Student: The target is a YdhG-like domain-containing protein: MTVNSIAEYIDQYDGEVQQRLLTVYELIRSAAPHTAVESISWRMPTFKLDTEPLFFFTAAKRHISFYPTAEVIAHFDSDLDGYGTTEHAIQFPHNAPLPIELIRQIIDWRLQQLPSGNS

The starting nanobody, numbered sequentially, is: QVQLQESGGGLVQAGGSLRLSCAASGNISSIYGMGWYRQAPGKEREFVAAIAGGGPTNYADSVKGRFTISRDNAKNTVYLQMNSLKPEDTAVYYCASGDDAYWGQGTQVTVSS

The two are predicted to dock like this:
Amino acid sequence: MTVNSIAEYIDQYDGEVQQRLLTVYELIRSAAPHTAVESISWRMPTFKLDTEPLFFFTAAKRHISFYPTAEVIAHFDSDLDGYGTTEHAIQFPHNAPLPIELIRQIIDWRLQQLPSGNS
Amino acid sequence: QVQLQESGGGLVQAGGSLRLSCAASGNISSIYGMGWYRQAPGKEREFVAAIAGGGPTNYADSVKGRFTISRDNAKNTVYLQMNSLKPEDTAVYYCASGDDAYWGQGTQVTVSS
């Protein structure tokens, strides 16, 4: 089945993984401006503003992958010492609590990089 | 306007390798990712691999572990290294960018048994 929305993507999962995906989704949605568009890009849940991707996130077998940009990951480097990271992803293990406040801080920092709206 | 130019397709024996290239030109500052799709005769176009804006990569399950996507930012070029090729990989491979707004013309990959 082709997945065409973040809701459809999340519906493919159940149990705790589904709840973690919902939590990440809600943290982004509540912070992002209403003009940020939800989509599936490259088969990944995506938030965009205009043409610029703000966030991607996915579920892997053992973790959530959260993609807030390489610049943001570099900025939060010391706060991420307990997590697996790549240049572009932060990995939140399914067998540990999601760090809600850290995720919120990361989202807010990314959103502060956006140009202030003129209007 | 963005132009995408694929290259590197051809005929290869099963188990062999090919590297596809997709060079982007034009207003490339308006694109935030590049990827590959493929279409075999009589089938729908299907996702293969992408590097999204910001650098995340994603792969279709059918190619994971065999294909690797990479990017050369200096050349605005994305590569698809295809290893352990199978007859089922035979298709026209298309490069795409943005929200599927820009597409290349396609390059034929034929894998003989």
């Amino acid at each position: 089945m082709t997945v065409n929305s973040i809701a459809e993507y999340i519906d493919q999962y159940d149990g705790e993984v589904q709840q973690r995906l919902l939590t990440v989704y809600e943290l982004i949605r509540s912070a992002a401006p209403h003009t940020a568009v939800e989509s599936i890009s490259w088969r990944m849940p995506t938030f965009k503003l205009d043409t610029e991707p703000l966030f991607f996130f996915t579920a892997a077998k053992r973790h959530i992958s959260f993609y807030p940009t390489a610049e943001v990951i570099a900025h939060f480097d010391s706060d991420l010492d307990g997590y697996g990271t790549t240049e572009h992803a932060i990995q939140f293990p399914h067998n540990a609590p999601l760090p809600i406040e850290l995720i919120r801080q990361i989202i807010d920092w990314r959103l502060q990089q956006l140009p202030s709206g003129n209007s | 306007q963005v132009q995408l130019q694929e290259s590197g397709g051809g005929l290869v024996q099963a188990g062999g390798s090919l590297r596809l290239s997709c060079a982007a030109s034009g207003n490339i500052s308006s694109i935030y990712g590049m990827g590959w799709y493929r279409q075999a005769p009589g089938k729908e176009r299907e996702f293969v691999a992408a590097i999204a804006g910001g650098g995340p990569t994603n792969y279709a399950d059918s190619v994971k572990g065999r294909f690797t996507i990479s990017r050369d930012n200096a050349k605005n070029t994305v590569y698809l290294q295809m290893n352990s090729l199978k007859p089922e990989d035979t298709a026209v491979y298309y490069c795409a960018s943005g929200d599927d707004a820009y597409w290349g013309q396609g390059t034929q990959v034929t894998v003989s048994s």

Tutor: All structures and binding effects here are computed predictions, with no experimental measurements behind them.

Student: The first round is Tyr32Leu, in CDR1. The starting design has no reliable placement, so the tyrosine's contacts are unknown. Is binding predicted to improve?

Tutor: Yes, it is, and this becomes the reference. Leu32 only grazes target Trp42, which hardly explains the gain.

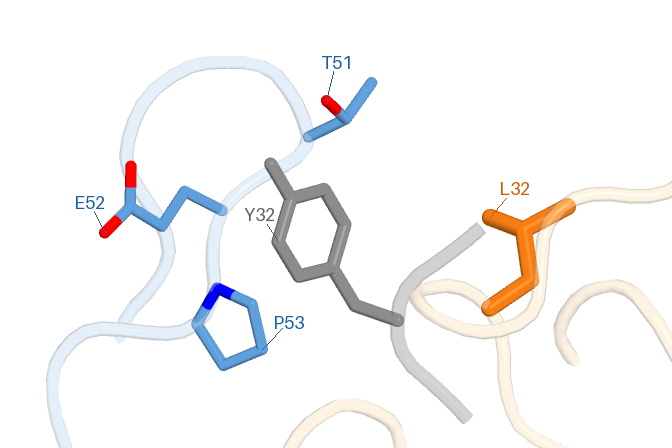
Tyr32Leu near target Thr51, Glu52 and Pro53, with the old side chain gray, the new one orange and target residues blue. These views use one predicted model apiece and draw its polar contacts as dashes; the text goes by what most predictions agree on, which may be fewer bonds.

Student: Ile51, in CDR2, brushes target Trp42, while Ala101, in CDR3, has no lasting contact. Ile51Tyr/Ala101Leu: good idea or bad?

Tutor: Good idea: predicted affinity rises, and both carry forward. Neither new residue holds a contact, so the benefit may be indirect. Binder Ile31 now meets target Thr51, Ala52 meets target Trp42, and Asp99 trades its salt bridge with target Lys48 for a hydrogen bond to Trp42's backbone.

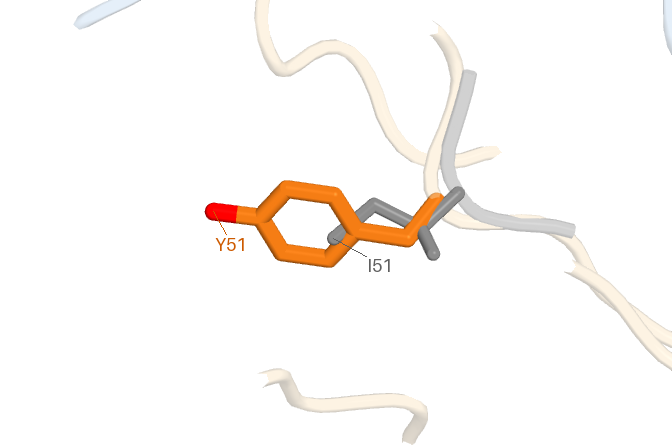
Ile51Tyr, with no target residue close enough to draw.

Student: Leu32 grazes target Trp42, and CDR2's Gly53 grazes target Pro53 and Phe56. Tell me plainly whether Leu32Tyr/Gly53Trp helps or harms.

Tutor: It harms predicted binding greatly, leaving no dependable placement. Two larger side chains may not fit this arrangement, though their effects aren't separated.

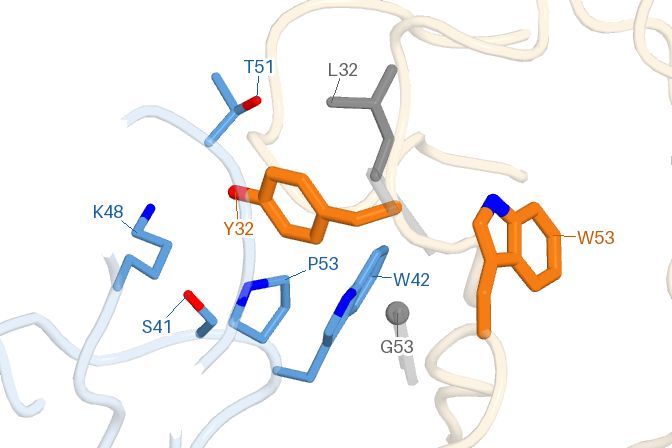
Leu32Tyr/Gly53Trp overlaid on the earlier pose, near target Trp42, Lys48 and Pro53.

Student: In CDR2, Ala52 rests against target Trp42 and Phe56, and Gly55 skims target His88. Does Ala52Asp/Gly55Lys compromise binding relative to the reference?

Tutor: Yes, severely, in the prediction, and the docking becomes uncertain. Burying a charge against aromatic rings could be costly, as could losing glycine's flexibility.

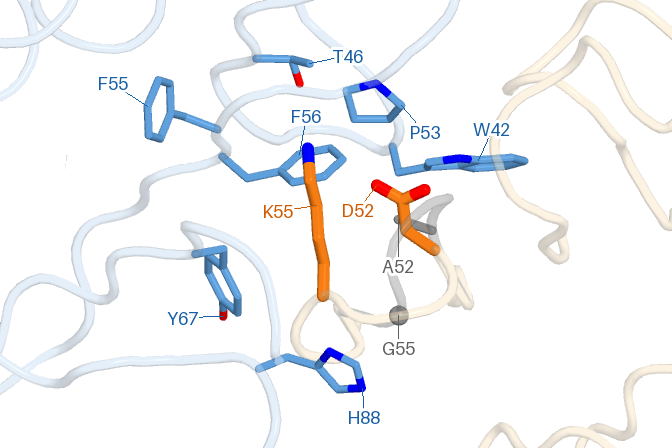
Ala52Asp/Gly55Lys overlaid on the earlier pose, near target Trp42, Phe56 and His88.

Student: Ala50, also in CDR2, lies against target Trp42. Does Ala50Met/Gly55Gln, again replacing the glycine by target His88, tighten or loosen the modelled complex?

Tutor: It loosens it greatly, and no convincing pose emerges. Methionine may crowd the tryptophan, or position 55 may need glycine.

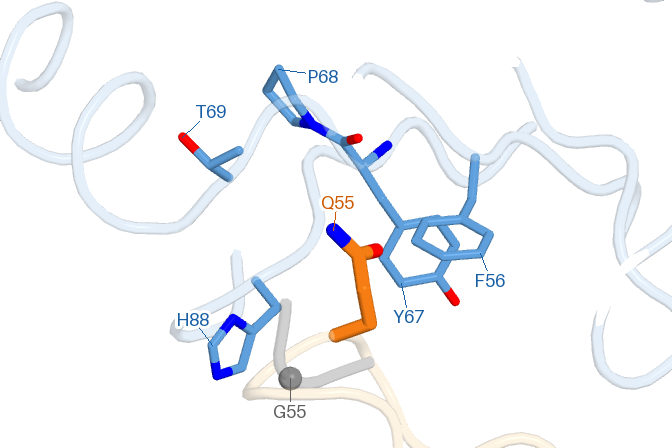
Gly55Gln overlaid on the earlier pose, near target Phe56, Tyr67 and His88.

Student: CDR1's Ile31 contacts target Thr51 and Pro53, and Gly53 lightly meets target Pro53 and Phe56. Is binding predicted to improve with Ile31Tyr/Gly53Leu?

Tutor: No, it is predicted to be far worse. Tyr31 only brushes target Thr51, and Leu53 touches no more than glycine did. Binder Leu32 and Asp99 gain contacts with target Thr51 and Ser41, respectively, but CDR2 loses its hydrogen bond to target His88 and packing against Phe56 and Met44. That probably outweighs the gains.

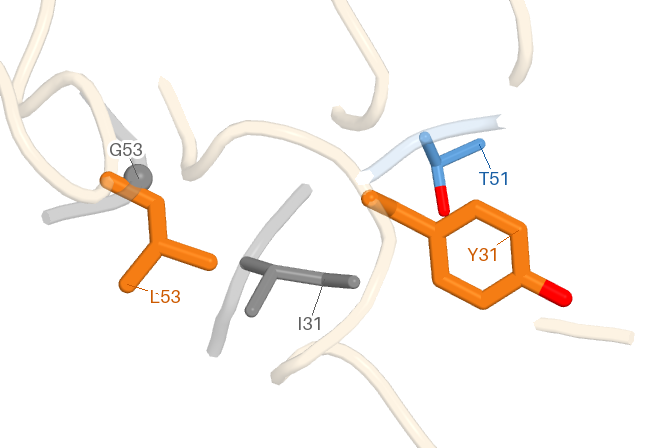
Ile31Tyr/Gly53Leu near target Thr51, with the old binder overlaid on the new pose.

Student: In CDR3, Ser97 skims target Trp42, while Asp99 leans on it and hydrogen-bonds to its backbone. Ser97Tyr/Asp99Arg: good idea or bad?

Tutor: Bad idea: predicted binding drops sharply, with no settled placement. Tyrosine's bulk could interfere, or arginine could be repelled by target Lys48.

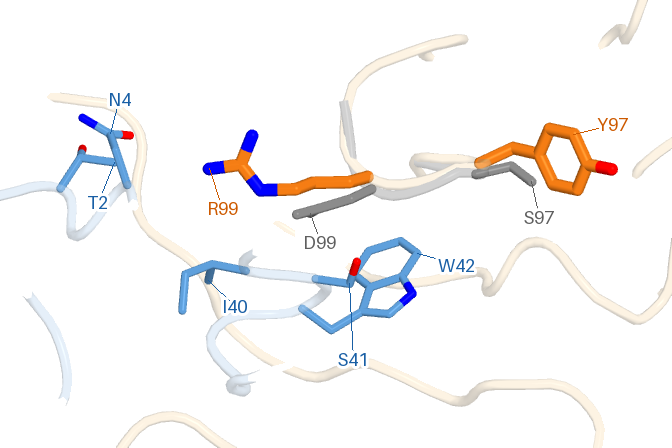
Ser97Tyr/Asp99Arg overlaid on the earlier pose, near target Ile40, Ser41 and Trp42.

Student: CDR2's Pro56 sits against target Phe56 and Tyr67, and Leu32 still grazes target Trp42. Does Leu32Ile/Pro56Lys help or harm?

Tutor: It harms badly in the model, which cannot place the binder reliably. Lysine plausibly suits that aromatic patch less than proline's compact ring, though isoleucine may contribute.

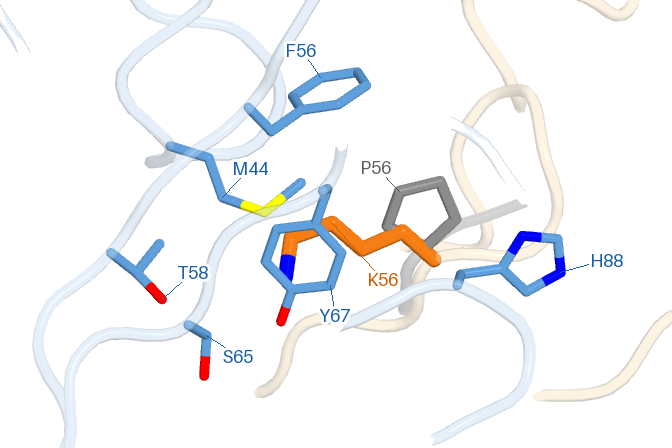
Pro56Lys overlaid on the earlier pose, near target Phe56, Tyr67 and His88.

Student: Asn58, in CDR2, hydrogen-bonds to target Trp42's backbone and contacts target Met44; Gly55 skims target His88. Does Gly55Ile/Asn58Thr compromise binding?

Tutor: Yes, the predicted loss is large and the pose uncertain. Shorter threonine may miss the hydrogen bond. Every Gly55 replacement so far accompanies a loss, but always alongside another replacement.

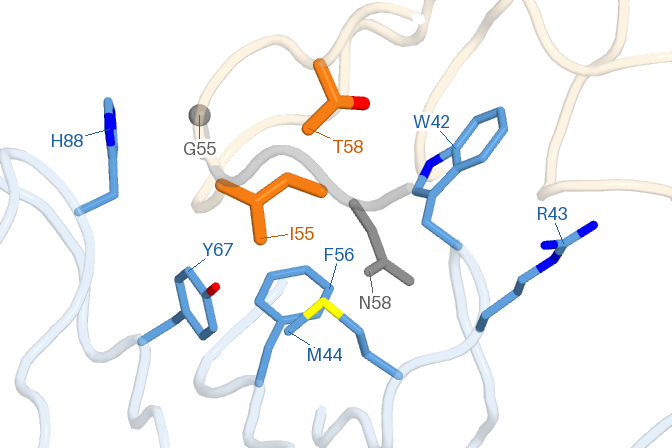
Gly55Ile/Asn58Thr near target Trp42, Met44 and His88.

Student: Does Leu32Tyr alone, replacing that light touch on target Trp42, tighten or loosen the modelled complex?

Tutor: It loosens it greatly, and the binder has no clear position. In this reference, tyrosine apparently cannot be accommodated productively.

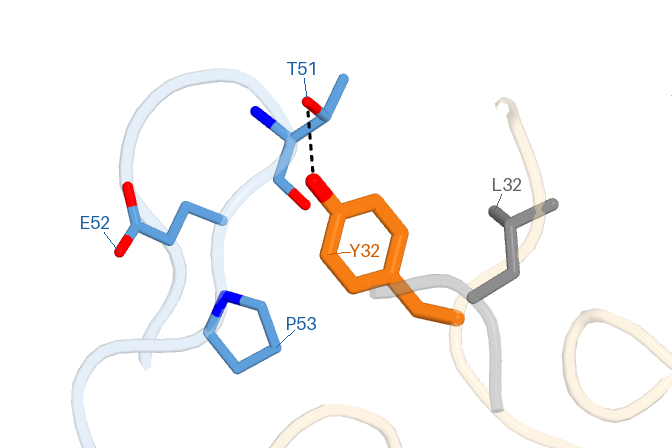
Leu32Tyr near target Thr51, Glu52 and Pro53.

Student: Asp99 supplies packing and a hydrogen bond at target Trp42. Is binding predicted to improve with Asp99Leu alone?

Tutor: No, it comes out far worse, without a trustworthy pose. Leucine's side chain cannot hydrogen-bond, and this arrangement may depend on that link.

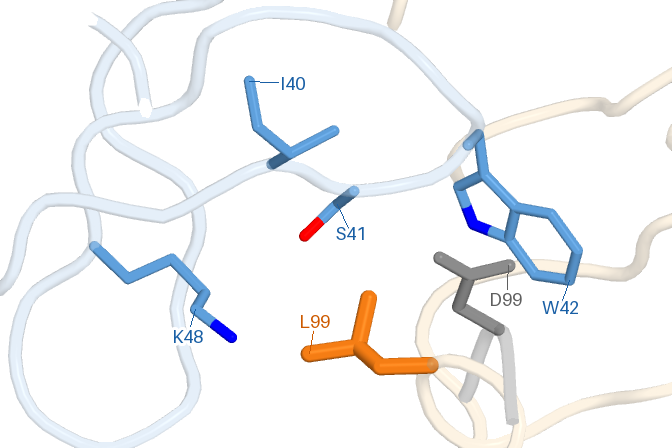
Asp99Leu overlaid on the earlier pose, near target Ser41, Trp42 and Lys48.

Student: Gly53 brushes target Pro53 and Phe56, and binder Pro56 rests on target Phe56 and Tyr67. Gly53Tyr/Pro56Ile: good idea or bad?

Tutor: Bad idea: predicted binding falls steeply and the placement is unresolved. Isoleucine is hydrophobic too, so proline's shape may matter, but Tyr53 could equally be responsible.

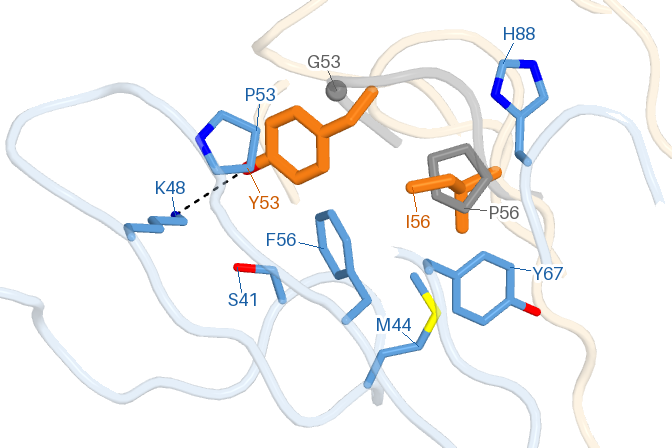
Gly53Tyr/Pro56Ile near target Pro53, Phe56 and Tyr67.

Student: Gly53 and Asp99 still have those contacts, with target Pro53 and Phe56 and with target Trp42, respectively. Does Gly53Trp/Asp99Leu help or harm?

Tutor: It helps predicted binding and becomes the reference. The binder shifts, setting Trp53 against target His88. Leu99 nestles among target Ser41, Trp42, Thr46, Pro53 and Phe56, its backbone hydrogen-bonding to Ser41 and Lys48. Binder Leu32 reaches target Pro53, and Gly54's hydrogen bond moves from target His88 to Thr86.

Since Asp99Leu fares poorly alone, Trp53 may favor a pose that lets leucine fill this largely hydrophobic site. Gly53Trp alone is untested.

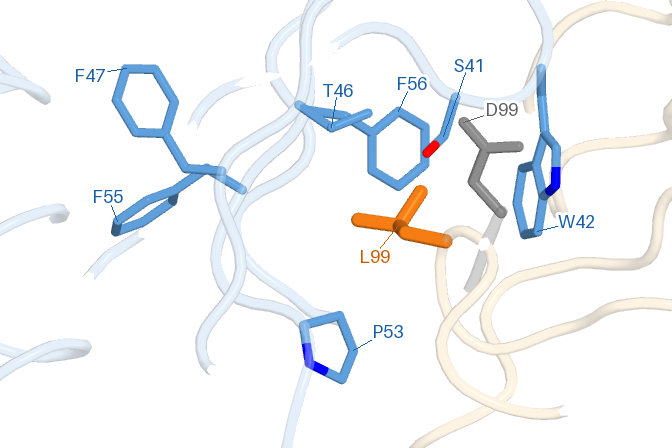
Asp99Leu near target Ser41, Trp42, Thr46, Pro53 and Phe56, with the old binder overlaid on the new pose.

Student: Leu32 now lies against target Pro53 and Phe56. Does Leu32Tyr compromise binding relative to this reference?

Tutor: No, it's a predicted improvement, and it carries forward. Tyr32 keeps both contacts, adds target Thr69 and His88, and hydrogen-bonds to target Ala70's backbone. Binder Trp53 also gains target Glu87. The shifted pose seems to offer tyrosine a site it previously lacked.

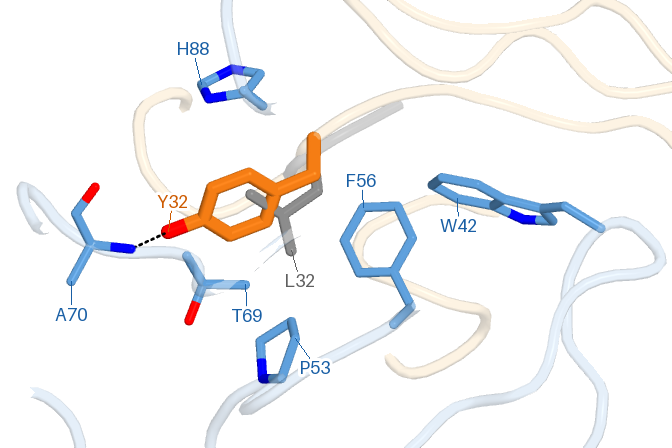
Leu32Tyr near target Pro53, Phe56, Thr69, Ala70 and His88.

Student: With Tyr32 touching those four target residues and bonding to Ala70, does Tyr32Met tighten or loosen the modelled complex?

Tutor: It loosens it greatly. Met32 retains target Pro53, Phe56 and Thr69 but loses His88 and the Ala70 bond. Like leucine, it lacks the ring and hydroxyl this site now appears to favor.

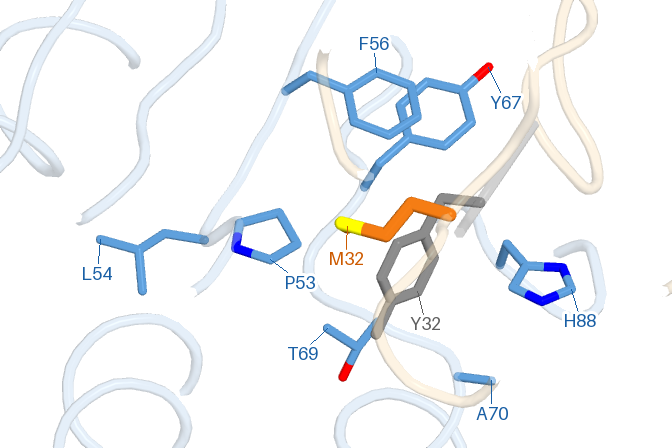
Tyr32Met near target Pro53, Phe56, Thr69, Ala70 and His88.

Student: CDR3's Tyr102 just grazes target Thr51. Is binding predicted to improve with Tyr102Asn?

Tutor: No, it is predicted to be far worse. Asn102 makes no lasting contact. Despite some new contacts elsewhere, binder Leu99 loses both backbone hydrogen bonds and Gly54 loses its bond to target Thr86. Tyr102 may therefore support CDR3's shape.

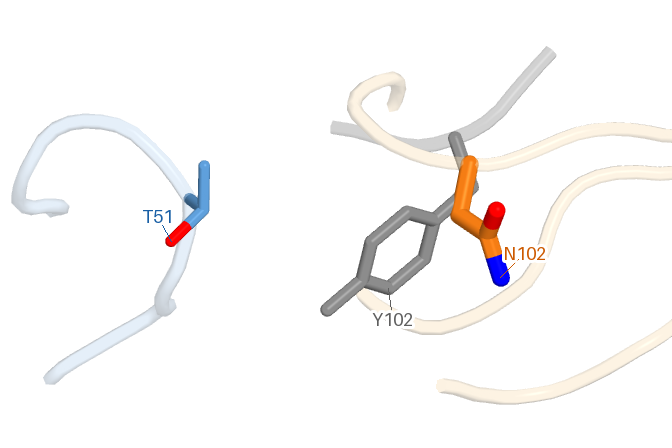
Tyr102Asn near target Thr51.

Student: Which design is best overall?

Tutor: The reference from round fourteen, predicted to bind far better than the start, with a confidently modelled interface. It carries Ile51Tyr/Gly53Trp/Asp99Leu/Ala101Leu, with position 32 back to tyrosine: QVQLQESGGGLVQAGGSLRLSCAASGNISSIYGMGWYRQAPGKEREFVAAYAWGGPTNYADSVKGRFTISRDNAKNTVYLQMNSLKPEDTAVYYCASGLDLYWGQGTQVTVSS

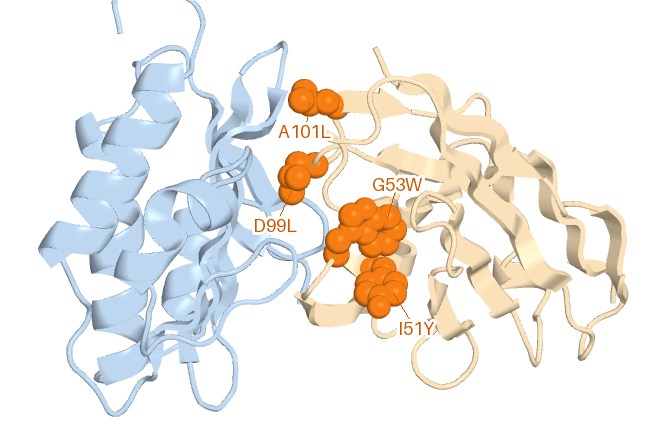
The final complex, with the target pale blue, the binder pale orange and side chains differing from the start as orange spheres.

Student: What does this target want from a binder?

Tutor: The predictions favor hydrophobic packing edged with hydrogen bonds. Around target Trp42, Pro53 and Phe56, that means leucine at binder position 99, paired with tryptophan at 53 against target Glu87 and His88. With that pair present, position 32 prefers tyrosine, whose ring packs while its hydroxyl can reach target Ala70.

Binder Phe47, Ala50 and Ala52 also surround target Trp42, and Leu101 meets target Lys48, Glu52 and Pro53. Polar links come from binder Asn58 to target Trp42, Asp100 to target Ser41 and Trp42, Gly54 to target Thr86, and framework Arg71's salt bridge to target Glu87.

The predictions argue against methionine or leucine at 32 in this pose, and against asparagine at 102. More tentatively, they disfavor enlarging Ala50 or Ala52 and replacing Gly55 or Pro56, all tested only in pairs before the shift. Above all, they favor judging each side chain in context, since a replacement that hurts in one pose can help in another.